Target, the arsenate reductase ArsC from Gammaproteobacteria: MMTKKILFLCTGNSCRSQMAHGWANALKLPEFEFYSAGIERHGINPHAVKVMLEAGVDISDHQSQLLSEFDNIEFDLIFSVCDKASKTCPNNIGSAKMICHQFDDPPALALNITDPERQLDCYRAVRDQIQQWISQLPRQLAGI

Starting binder, a nanobody: EVQLVESGGGLVQAGGSLRLSCVASGIILSNYYLAWYRQPPGNERDWVATIADDLTSYADSVKGRFTVSRDNAKNTLYLQMNSLEPEDTATYYCWDYDNDIWGQGTLVTVSS

In silico complex, binder last:
Amino acid sequence: MMTKKILFLCTGNSCRSQMAHGWANALKLPEFEFYSAGIERHGINPHAVKVMLEAGVDISDHQSQLLSEFDNIEFDLIFSVCDKASKTCPNNIGSAKMICHQFDDPPALALNITDPERQLDCYRAVRDQIQQWISQLPRQLAGI
Amino acid sequence: EVQLVESGGGLVQAGGSLRLSCVASGIILSNYYLAWYRQPPGNERDWVATIADDLTSYADSVKGRFTVSRDNAKNTLYLQMNSLEPEDTATYYCWDYDNDIWGQGTLVTVSS
Repeated sequence: MMTKKILFLCTGNSCRSQMAHGWANALKLPEFEFYSAGIERHGINPHAVKVMLEAGVDISDHQSQLLSEFDNIEFDLIFSVCDKASKTCPNNIGSAKMICHQFDDPPALALNITDPERQLDCYRAVRDQIQQWISQLPRQLAGI
Repeated sequence: EVQLVESGGGLVQAGGSLRLSCVASGIILSNYYLAWYRQPPGNERDWVATIADDLTSYADSVKGRFTVSRDNAKNTLYLQMNSLEPEDTATYYCWDYDNDIWGQGTLVTVSS
């Protein structure tokens, strides 16, 4: 039985898609392979690494990757987790179905907050929203 | 006016070290998401390192050799580059994510 390949796509593959990738791997669903990528390469956000680790998921070894690096992979399903990424799909994805489920941008939420803990709370909030969404993923993946 | 100005580039032999500086004016580099990028000759700009608060992350190609840091008193972001290789030859830019501002770049040339 070949595994199904699921991609989480965002702009820079630094925060939201990395959190989704980490949460999806934590589901331990052996029939699926999870990937993440961006339209741009922004590098892994160290605040994202910190808040995911607080919740028991270590993404420190994840890489920020361009969608174009996956031309040799046919994805079964793509989740676009930010606005900009959803507009670039047709050229690089083949026949994969795309589902948009957008989340706020943690660095943008933290803009103008000077207290480091309150800045991290912006990341924690989005982390937890993504966790809640990913917890429903087995239901969405049923029948693909 | 808001500016980021990189300096410290130059010609160095393989195995050598350089420290790049990025000095901000018109803003305070207390923003938590600052990064270094580099653009090799004839190639696209690519990510090198990020500093957010006291946490850092690095591209795999530079991990263990490069260190990003900042000095808030001097409003300056640094990139310490050790064990330089010819593949590190590039124009290096600092980037402030929050303001979407780039510096002018500083050229690093590593000779074999």

The site spans target helix residues P46, H47, K50, P107, L111 and P116, and loop residues R41 to I44, Q63 and D105. Numbering runs sequentially along each chain, without an antibody scheme. All structures and outcomes here are computed, and none has been checked by experiment.

Each variant carries substitutions in the binder and is compared with the reference, the best design so far, initially the starting nanobody.

## Positions 97 and 100

Q: In CDR3, Y97 hydrogen-bonds to target D105 and rests against P107, while D100 has no steady contact. What does Y97R/D100N do?

A: The variant is predicted to bind far worse and has no reliable pose. Losing the ring against the proline may matter, though the two substitutions cannot be separated.

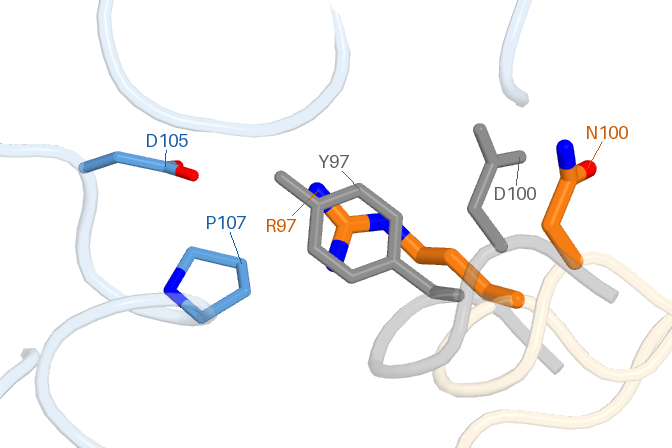
Y97R/D100N near target D105 and P107, with old side chains gray, new ones orange and target residues blue. In every panel, a dashed line is a polar contact in that particular model; the text counts only contacts that most of the models share.

## Positions 50 and 97

Q: T50 in CDR2 lies against target P46, and Y97 meets D105 and P107. How does T50P/Y97A fare?

A: It is expected to be a much weaker binder, with no dependable placement. Alanine lacks tyrosine's ring and hydroxyl, and proline may distort the backbone.

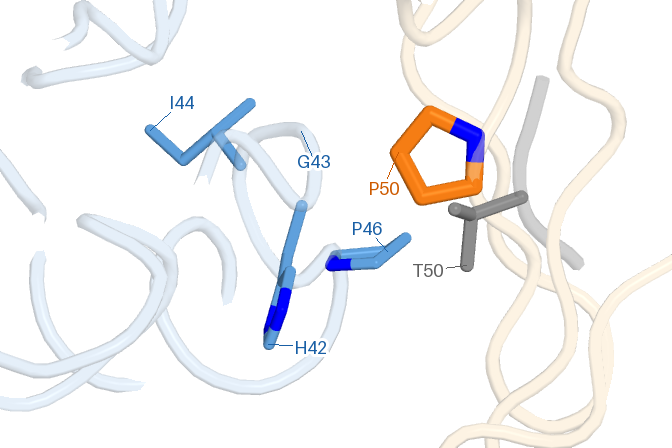
T50P beside target H42, G43, I44 and P46.

## Positions 33 and 57

Q: Y33 in CDR1 contacts target P107, while S57 in CDR2 touches P46 and hydrogen-bonds to the I44 backbone. What follows from Y33W/S57G?

A: The pair is predicted to diminish binding sharply, leaving the pose uncertain. Tryptophan may be too bulky, and glycine has no hydroxyl to offer.

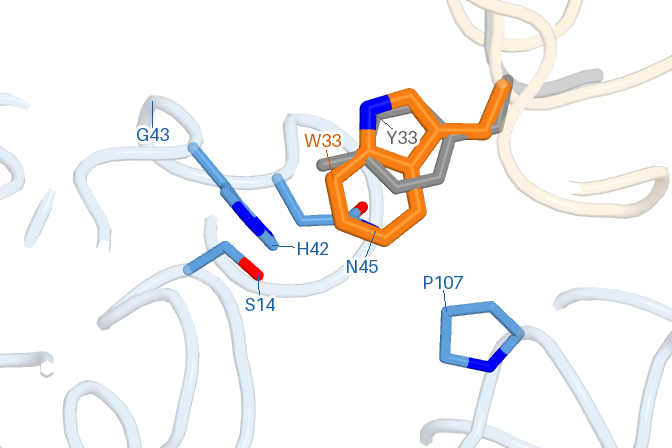
Y33W with target S14, H42, G43, N45 and P107.

## Positions 53 and 55

Q: In CDR2, D53 touches target P116, and L55 lies across P46, H47 and K50. What about D53T/L55H?

A: This variant is predicted to bind much worse, and no clear pose emerges. Polar histidine may be a poor replacement for leucine on that helix surface.

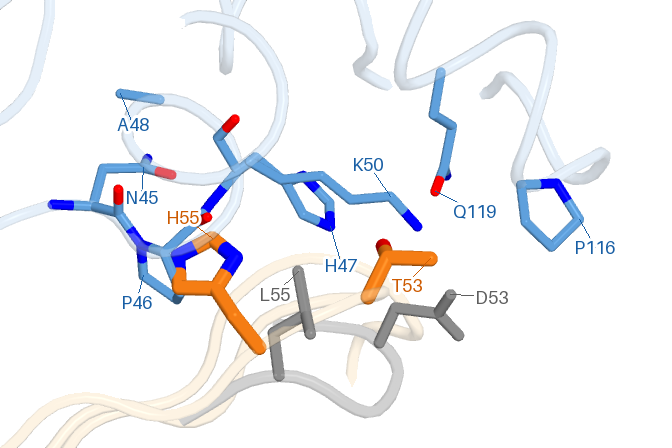
D53T/L55H overlaid on the reference pose, near target P46, H47, K50 and P116.

## Positions 32 and 52

Q: Y32 in CDR1 grazes target H47 and Q119, and A52 in CDR2 sits against P46 and H47. What does Y32K/A52I bring?

A: The pair is predicted to boost binding greatly, and this variant becomes the reference. I52 keeps alanine's partners, K32 only brushes target L111, and binder W47 gains a hydrogen bond to the target's H42 backbone. Isoleucine plausibly fills the space more fully, although neither substitution is tested alone.

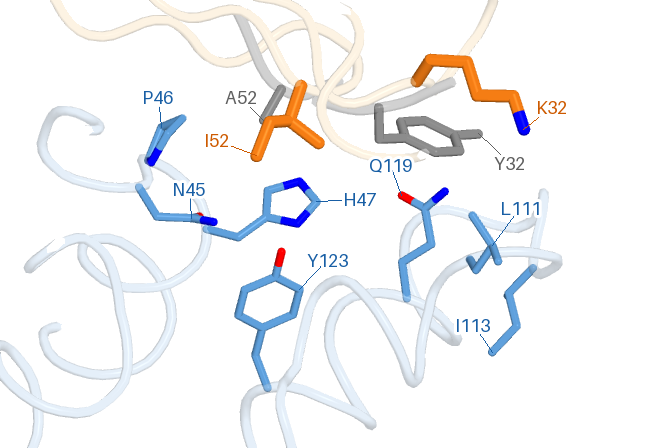
Y32K/A52I with target P46, H47, L111 and Q119.

## Positions 55 and 95

Q: L55 covers target P46, H47 and K50, and W95 in CDR3 leans on H42. How does L55Y/W95H compare?

A: Expect a far weaker binder, with no trustworthy pose. Tyrosine may fit the helix less well than leucine, or the smaller ring at 95 may give up useful packing.

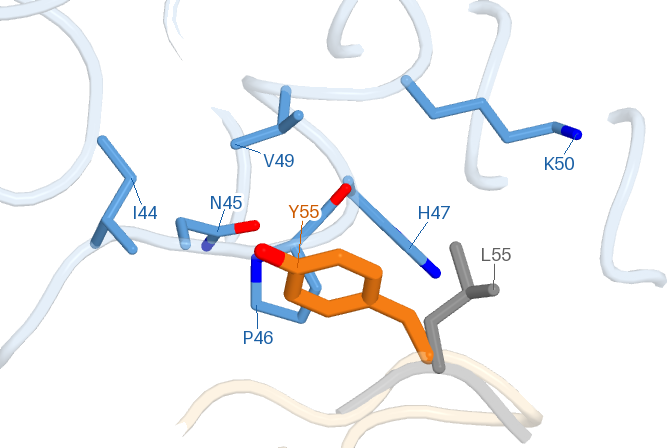
L55Y overlaid on the reference pose, near target P46, H47 and K50.

## Positions 31 and 56

Q: N31 in CDR1 hydrogen-bonds to the backbone of target T114, and T56 in CDR2 skims P46. What is the effect of N31S/T56I?

A: It is predicted to diminish binding. S31 merely grazes target T114 and Q119, and I56 still only skims P46. Binder D60 gains packing with target Q63, but this apparently cannot offset the hydrogen bond that the shorter serine loses.

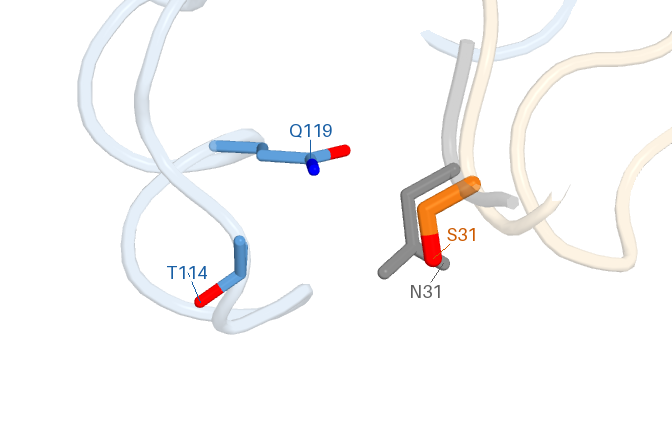
N31S near target T114 and Q119.

## Positions 50 and 52

Q: T50 touches target P46, and I52 touches both P46 and H47. What happens with T50R/I52T?

A: The variant is predicted to bind far worse and cannot be placed with confidence. Arginine may crowd the proline, while threonine offers less nonpolar surface than isoleucine.

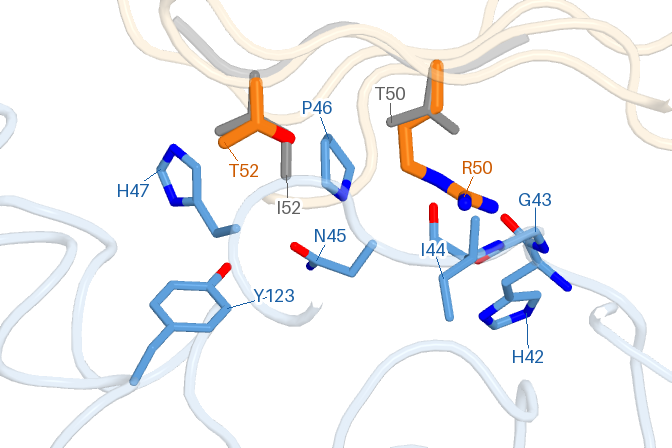
T50R/I52T overlaid on the reference pose, near target I44, P46 and H47.

## Positions 97 and 98

Q: Y97 engages target D105 and P107, and its neighbour D98 contacts L111. How does Y97R/D98V do?

A: It is expected to be a weaker binder. R97 forms a salt bridge with target D105 and still touches P107, while V98 meets P107 and L111. However, R97 also approaches the target's positive R16, and repulsion may outweigh those gains.

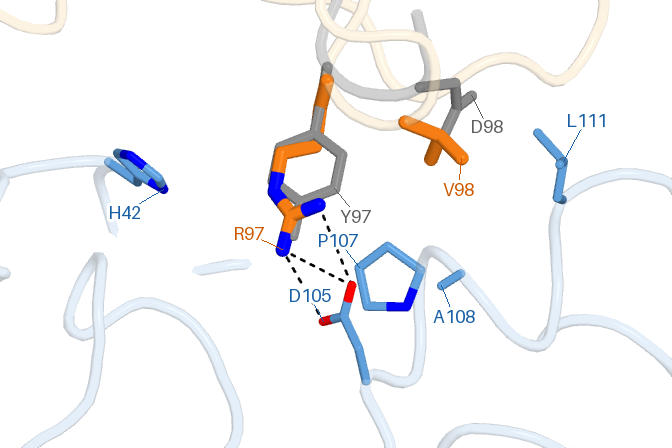
Y97R/D98V with target D105, P107 and L111.

## Positions 52 and 55

Q: I52 and L55 share target P46 and H47, with L55 also reaching K50. What comes of I52Y/L55H?

A: Binding is predicted to diminish greatly, with no settled pose. All three variants replacing L55 with a ring fare this way, suggesting that leucine suits the spot, though each has a second substitution.

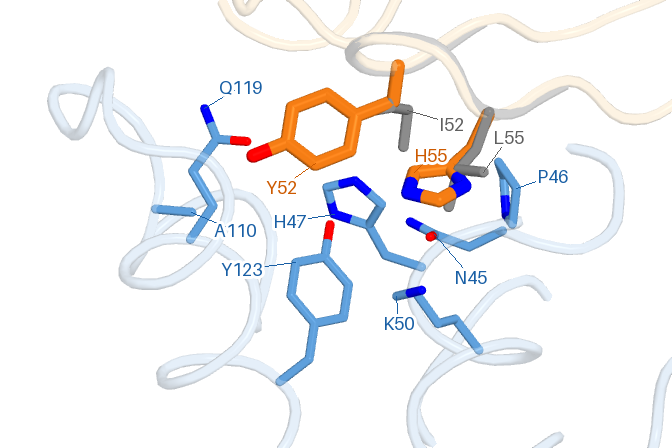
I52Y/L55H overlaid on the reference pose, near target P46, H47, K50 and Y123.

## Positions 32 and 52 again

Q: K32 brushes target L111, and I52 rests on P46 and H47. Where does K32G/I52Q lead?

A: This variant is predicted to bind worse. Q52 keeps the packing and hydrogen-bonds to target N45, H47 and Y123, while G32 has no steady contact. Binder Y33 gains a hydrogen bond to target N45, and binder W47 loses its bond to the H42 backbone. Burying a polar amide may cost more than the new bonds repay, or glycine may loosen CDR1.

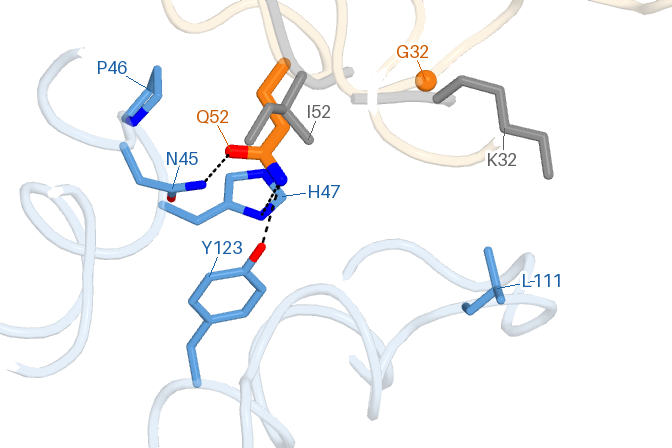
K32G/I52Q with target N45, P46, H47, L111 and Y123.

## Positions 53 and 57

Q: In the reference, D53 hydrogen-bonds to target H47, and S57 bonds to the I44 backbone and touches P46. What does D53L/S57G do?

A: It is expected to be a much weaker binder. The nanobody adopts a different pose, with L53 against target L67 and S68, and G57 grazing N92 and I93. Removing two polar anchors may release CDR2 from its site.

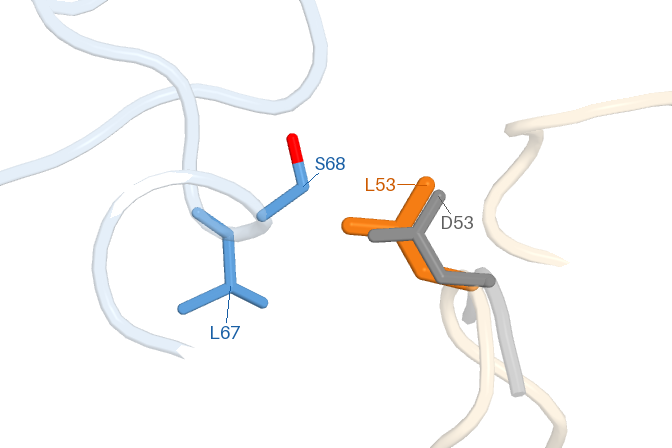
D53L near target L67 and S68, with the reference binder overlaid on the variant's pose.

## Positions 53 and 98

Q: D53 hydrogen-bonds to target H47, and D98 touches L111. How does D53N/D98Y fare?

A: The variant is predicted to bind better and becomes the reference. N53 contacts target P116 and hydrogen-bonds to Q119. Y98 lies against target P107 and L111 and bonds to the P107 backbone. Neutral side chains may suit these partly nonpolar patches better than aspartates, but the credit cannot be divided.

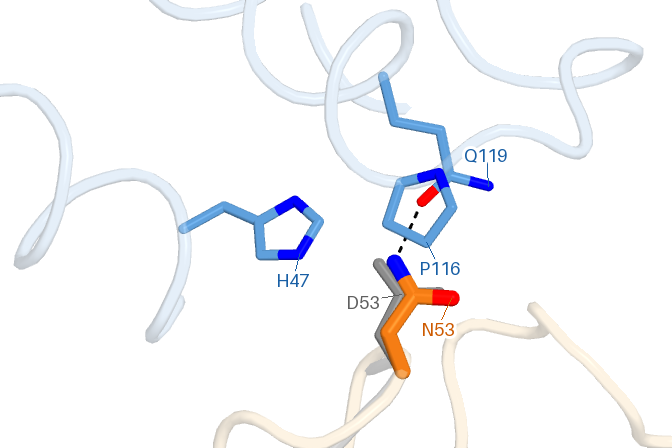
D53N with target H47, P116 and Q119.

## Positions 53 and 57 again

Q: N53 meets target P116 and Q119, while S57 nestles against I44 and P46, bonding to the I44 backbone. What about N53T/S57F?

A: The pair is predicted to diminish binding severely, and no reliable pose results. Phenylalanine lacks serine's hydroxyl and may not fit, while threonine may fall short of Q119.

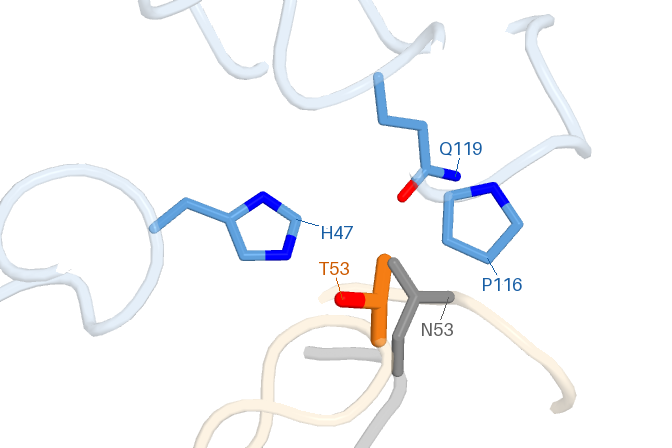
N53T overlaid on the reference pose, near target H47, P116 and Q119.

## Positions 50 and 53

Q: T50 rests on target P46, and N53 touches P116 and hydrogen-bonds to Q119. What does T50N/N53Y change?

A: It is predicted to bind worse. N50 keeps P46 and bonds to the backbone of target H42, G43 and I44. Y53 lies against target P116 and Q119 and bonds to the T114 backbone, while binder N31 loses its own bond there. That exchange may contribute, but the contacts do not clearly explain the decline.

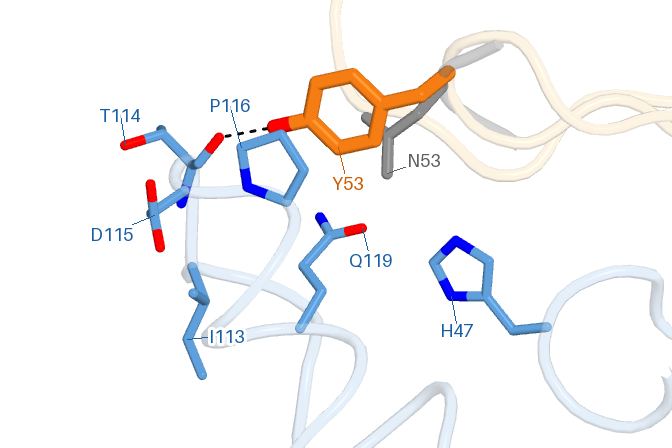
N53Y with target T114, P116 and Q119.

## What the target wants

The best design carries Y32K/A52I/D53N/D98Y. It is predicted to bind far better than the start, with moderate confidence in its interface.

Final sequence: EVQLVESGGGLVQAGGSLRLSCVASGIILSNKYLAWYRQPPGNERDWVATIINDLTSYADSVKGRFTVSRDNAKNTLYLQMNSLEPEDTATYYCWDYYNDIWGQGTLVTVSS

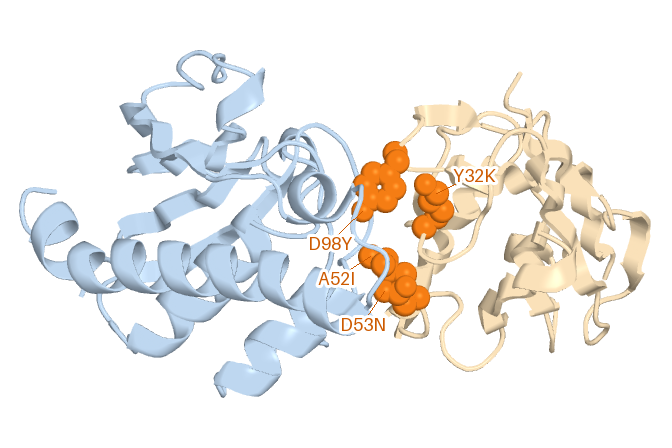
The final complex, with the target pale blue, the binder pale orange and side chains that differ from the start as orange spheres.

The predictions favor compact, largely nonpolar packing on target P46 and H47, supplied by binder T50, I52 and L55, and tyrosines at binder positions 33, 97 and 98 around target P107. Polar anchors surround these patches: binder N31 reaches the T114 backbone, N53 reaches Q119, S57 the I44 backbone and Y97 D105. The framework contributes too, with binder Y37 and D46 engaging target R41, W47 covering H42 and G43, and D60 bonding to Q63.

The predictions disfavor variants with rings at binder position 55, glycine or phenylalanine at 57, arginine at 97 near target R16, or replacements for T50 and I52. Added hydrogen bonds do not guarantee better predicted binding. Because every variant changes two residues, these preferences at individual positions remain inferences.